The target is a nucleotide kinase from Holdemania.

Target sequence: MKKVIFISGTMGSGKSTVSRLCSEQLTRSVWLDGDWCWMMHPFQVNDQTKAMVLNNITYLLNQFLAQPDFDYILFSWVMDDPETVRSILNRLLGEFTFYHFTLSPSPAQLRRQLQSDIDRGLRTPDCLERSLARLPHYDDIDSEKIETTGREPRSIAREILFRLR

Starting nanobody, numbered sequentially along the chain: QVQLVETGGGSVQAGDSLTLSCAASERPGDPPSMGWYRQVPGKEREPVAALEGDGDSANYADSVEGRFTISRDNAKNTMYLRMSSLKPEDTAVYYCAAQYKLKKGTYRAYWGQGTQVTVSS

All structures and binding effects here are predictions from computer-built interfaces, not measurements.

## Mutant 1

How does E52Q, in the binder's CDR2, compare with the starting reference?

Result: Predicted binding is greatly reduced. E52 forms a salt bridge with target R91 and a hydrogen bond with target S87. Neutral glutamine cannot keep the bridge, which may explain why no reliable complex emerges.

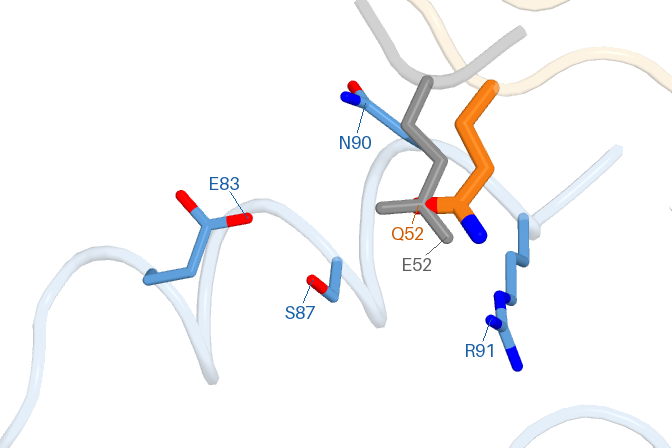
E52Q near target S87 and R91, with the old side chain gray, the new orange and target residues blue. In every panel, a dashed line is a polar contact in that particular model; the text follows the consensus of the predictions, so the two can differ.

## Mutant 2

What does Y107F do in CDR3?

Result: It is inferior by the score. Y107 rests against target L89, F96 and F98. Only a hydroxyl is removed, yet the binder's placement becomes uncertain, which these contacts do not explain.

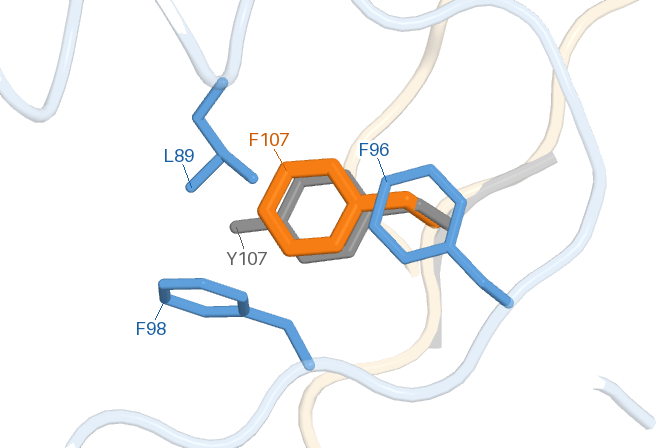
Y107F beside target L89, F96 and F98.

## Mutant 3

How does A109V, in CDR3, fare?

Result: It comes out far behind in the prediction. A109 touches target L93 and shares a backbone hydrogen bond with target G94. The mutant has no dependable pose, perhaps because branched valine crowds this close approach.

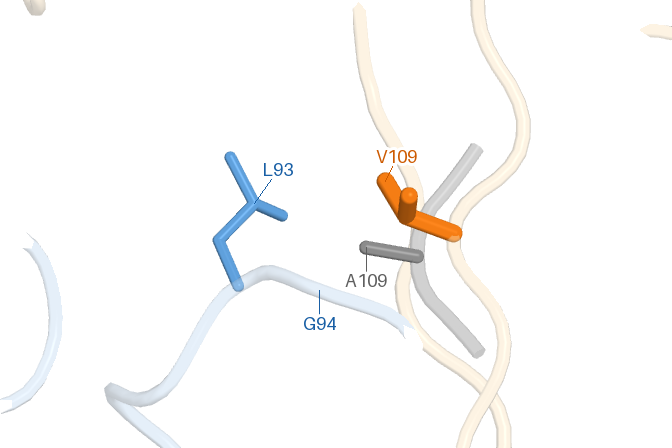
A109V beside target L93 and G94.

## Mutant 4

What follows from G105P in CDR3?

Result: Predicted binding falls sharply. G105 pairs its backbone with that of target F98. Proline restricts the backbone and lacks an amide hydrogen, so it probably disrupts this pairing; the mutant cannot be placed convincingly.

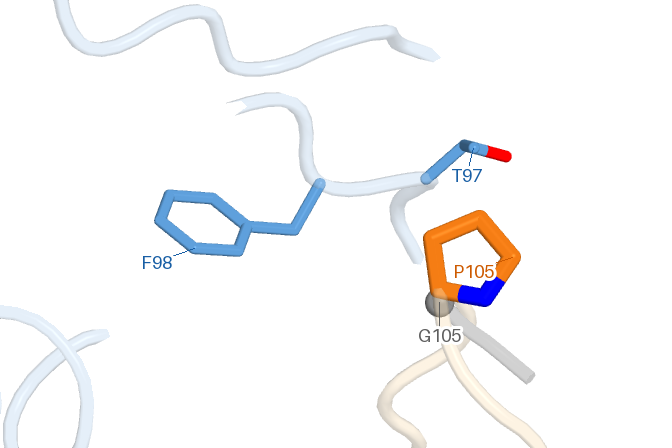
G105P near target T97 and F98.

## Mutant 5

Where does R108Y, in CDR3, rank?

Result: It is far inferior by the score, with no trustworthy pose. R108 lies against target E95, an acidic neighbor that plausibly suits a flexible, positive side chain better than a neutral ring.

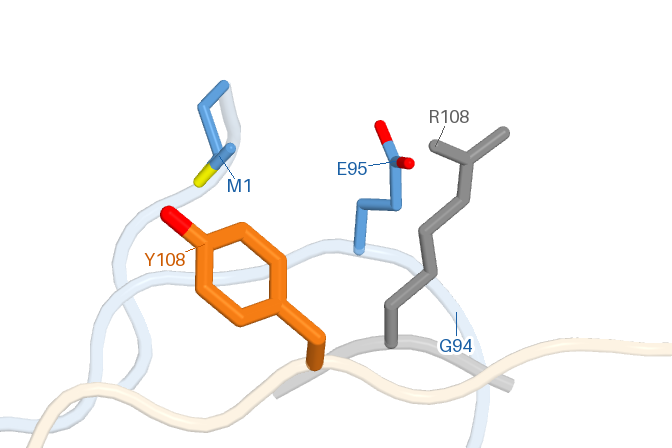
R108Y near target M1, G94 and E95.

## Mutant 6

What is the effect of P32V in CDR1?

Result: Predicted binding is greatly improved, and this becomes the reference. P32 has no stable contact, whereas V32 meets target N90. Binder Q99 trades its contacts with target L89 and N90 for L93 and the G94 backbone, while binder E44 loses a hydrogen bond to target Y59. Removing rigid proline may let the loops settle differently.

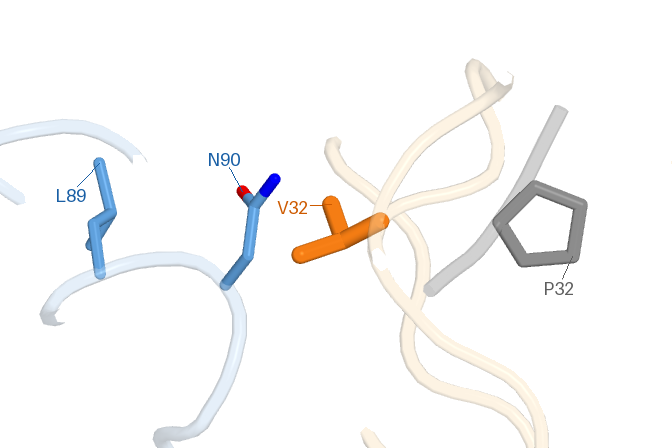
P32V beside target L89 and N90.

## Mutant 7

How does E52Y compare with this reference?

Result: It comes out ahead in the prediction and is carried forward. Tyrosine gives up the salt bridge but stays against target R91, while binder V32 loosens from target N90. A broad ring against arginine may more than repay the lost charge, as glutamine apparently cannot.

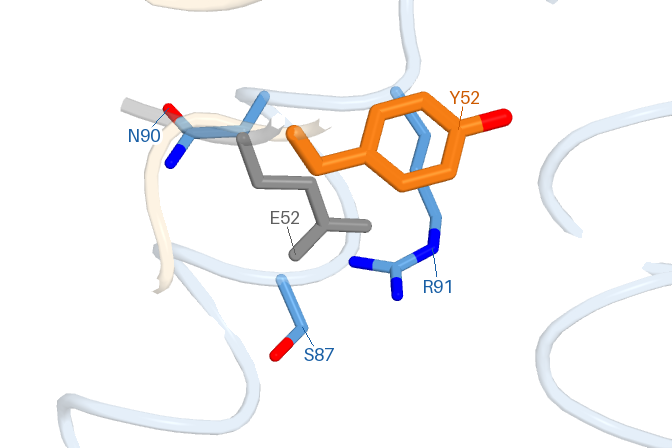
E52Y near target S87, N90 and R91.

## Mutant 8

What happens with Q99L in CDR3?

Result: Predicted binding is much reduced. Q99 hydrogen-bonds to the backbone of target L92 and G94, which leucine's side chain cannot do. L99 only grazes target L89 and N90, the binder shifts, and its Y52 meets target N90.

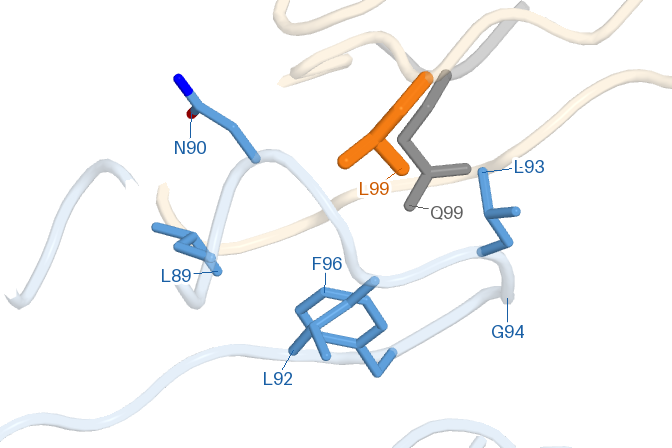
Q99L among target L89, N90, L92, L93 and G94.

## Mutant 9

How does V32R+Y52R+G53T, spanning CDR1 and CDR2, perform?

Result: It is far inferior by the score and lacks a credible pose. In the reference, Y52 lies against target R91, while V32 and G53 skim target N90. The added arginines might repel R91, but no single edit can be blamed.

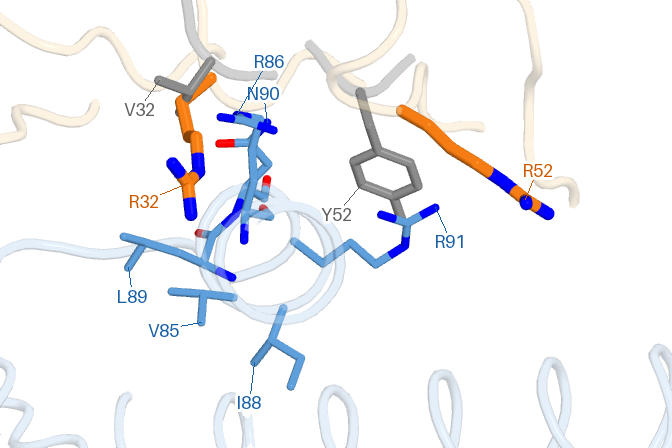
Y52R and V32R laid onto the reference pose, near target R86, N90 and R91.

## Mutant 10

What does T106V change in CDR3?

Result: Predicted binding is essentially unchanged, and the reference keeps T106. Threonine contacts target M1, whereas similarly sized valine just brushes target F96, suggesting that the M1 contact matters little.

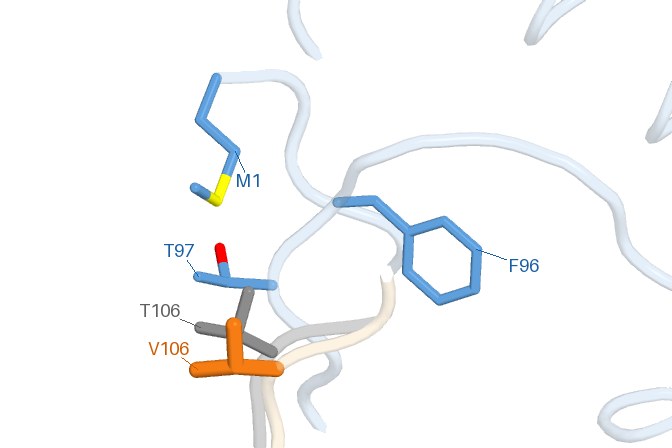
T106V near target M1, F96 and T97.

## Mutant 11

Where does Y52W+Y107H+A109L, across CDR2 and CDR3, land?

Result: It falls far behind in the prediction, with no reliable placement. The replaced residues contact target R91, the L89/F96/F98 patch, and L93/G94, respectively. Histidine's polarity or the others' bulk could be responsible, but their effects are not separated.

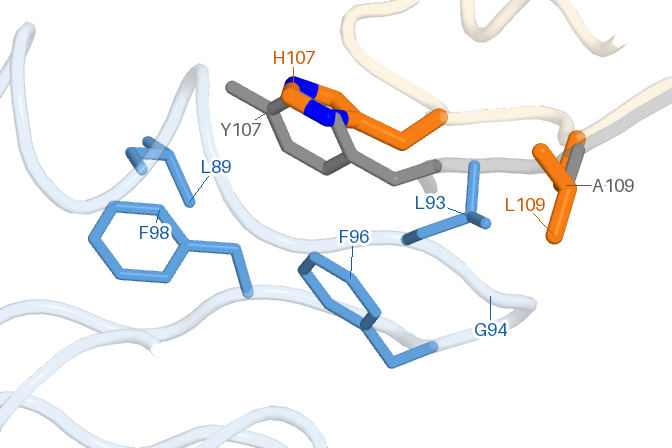
Y107H and A109L laid onto the reference pose, near target L89, L93, F96 and F98.

## Mutant 12

What does Y107F do with V32 and Y52 present?

Result: It is about level by the score and is not kept. Phenylalanine preserves the packing against target L89, F96 and F98 and the backbone bond to F96. The hydroxyl now seems dispensable, so an edit's effect can depend on the surrounding design.

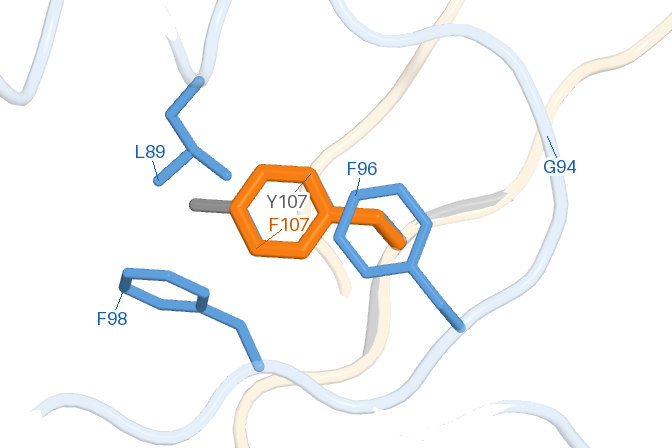
Y107F near target L89, G94, F96 and F98.

## Mutant 13

How does G53S+G105N+Y107F, in CDR2 and CDR3, fare?

Result: It is superior by the score and becomes the reference. S53 hydrogen-bonds to target N90, which glycine hardly reaches. N105 keeps the backbone bond to target F98 and adds packing there, while F107 retains tyrosine's contacts. Since Y107F alone is neutral here, the gain probably involves one or both of the other edits.

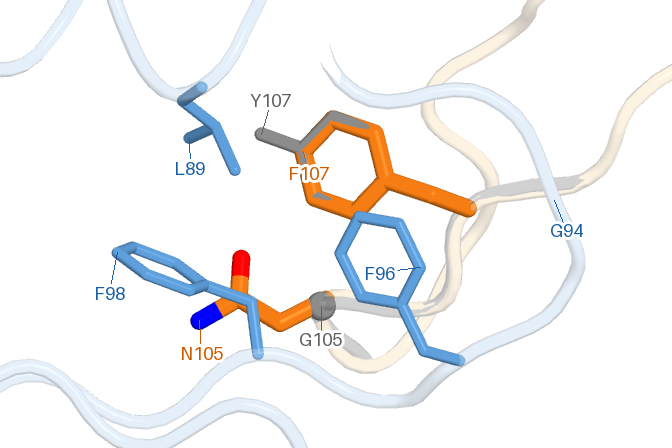
Y107F and G105N beside target L89, F96 and F98.

## Mutant 14

What is the outcome of A109T?

Result: Predicted binding is reduced. Threonine gains a hydrogen bond to the backbone of target G94, but both this position and binder framework residue W111 lose their packing against target L93. The polar bond seems a poor trade for that hydrophobic cover.

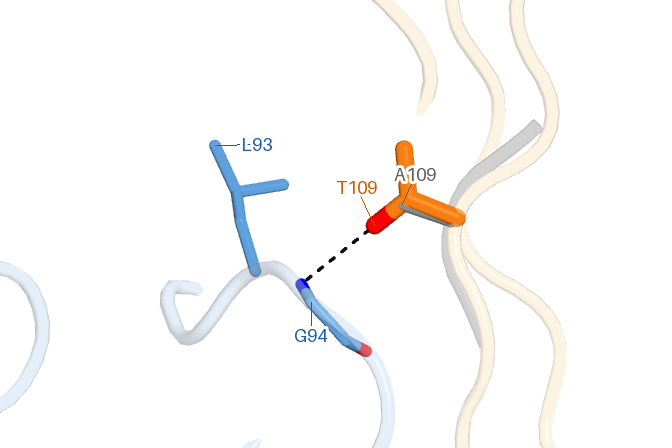
A109T beside target L93 and G94.

## Mutant 15

How does Y52K compare?

Result: It comes out far behind in the prediction. Lysine loses tyrosine's contact with target R91, and binder D54 loses its salt bridge to R91 and hydrogen bond to target S87. Repulsion between lysine and arginine is a likely cause.

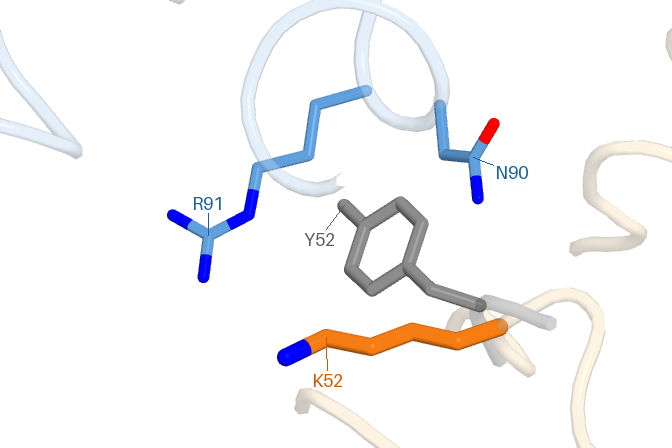
Y52K near target N90 and R91.

## Mutant 16

What does Q99L do in the current reference?

Result: It is again far inferior by the score. Leucine contacts target N90 in place of glutamine's bonds to the L92 and G94 backbone, and binder D54 disengages from target S87 and R91. New contacts from binder S33 and Y52 to target N90, and binder A109 to target G94, apparently cannot compensate.

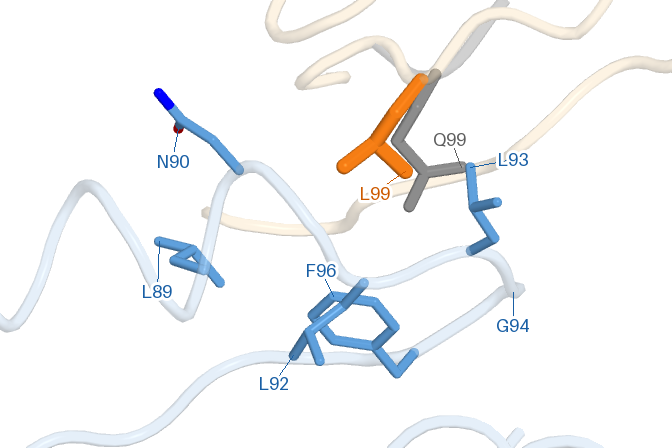
Q99L near target N90, L92, L93 and G94.

## What this target wants

The best design is mutant 13, carrying P32V+E52Y+G53S+G105N+Y107F. Its predicted binding is greatly improved over the start, and its interface is modelled with confidence.

Final sequence: QVQLVETGGGSVQAGDSLTLSCAASERPGDPVSMGWYRQVPGKEREPVAALYSDGDSANYADSVEGRFTISRDNAKNTMYLRMSSLKPEDTAVYYCAAQYKLKKNTFRAYWGQGTQVTVSS

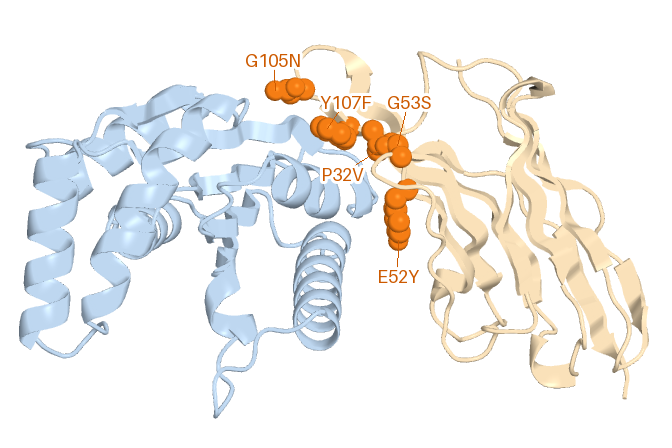
The final complex, with the target pale blue, the binder pale orange and side chains that differ from the start as orange spheres.

The predictions favor a CDR3 that pairs with the backbone of target F96 and F98 and sets an aromatic ring, at binder position 107, against target L89, F96 and F98. They also favor binder Q99 for bonding to the target's loop backbone, R108 opposite target E95, and a small A109, which joins framework Y37 and W111 around target L93.

In the other binder loops, the predictions prefer valine at 32 beside target N90 and tyrosine at 52 against target R91. Binder S53 and D54 supply polar partners for target S87, N90 and R91.

Binder position 106 tolerates valine, but the predictions argue against glutamine or lysine at 52, leucine at 99, proline at 105, tyrosine at 108 and branched side chains at 109.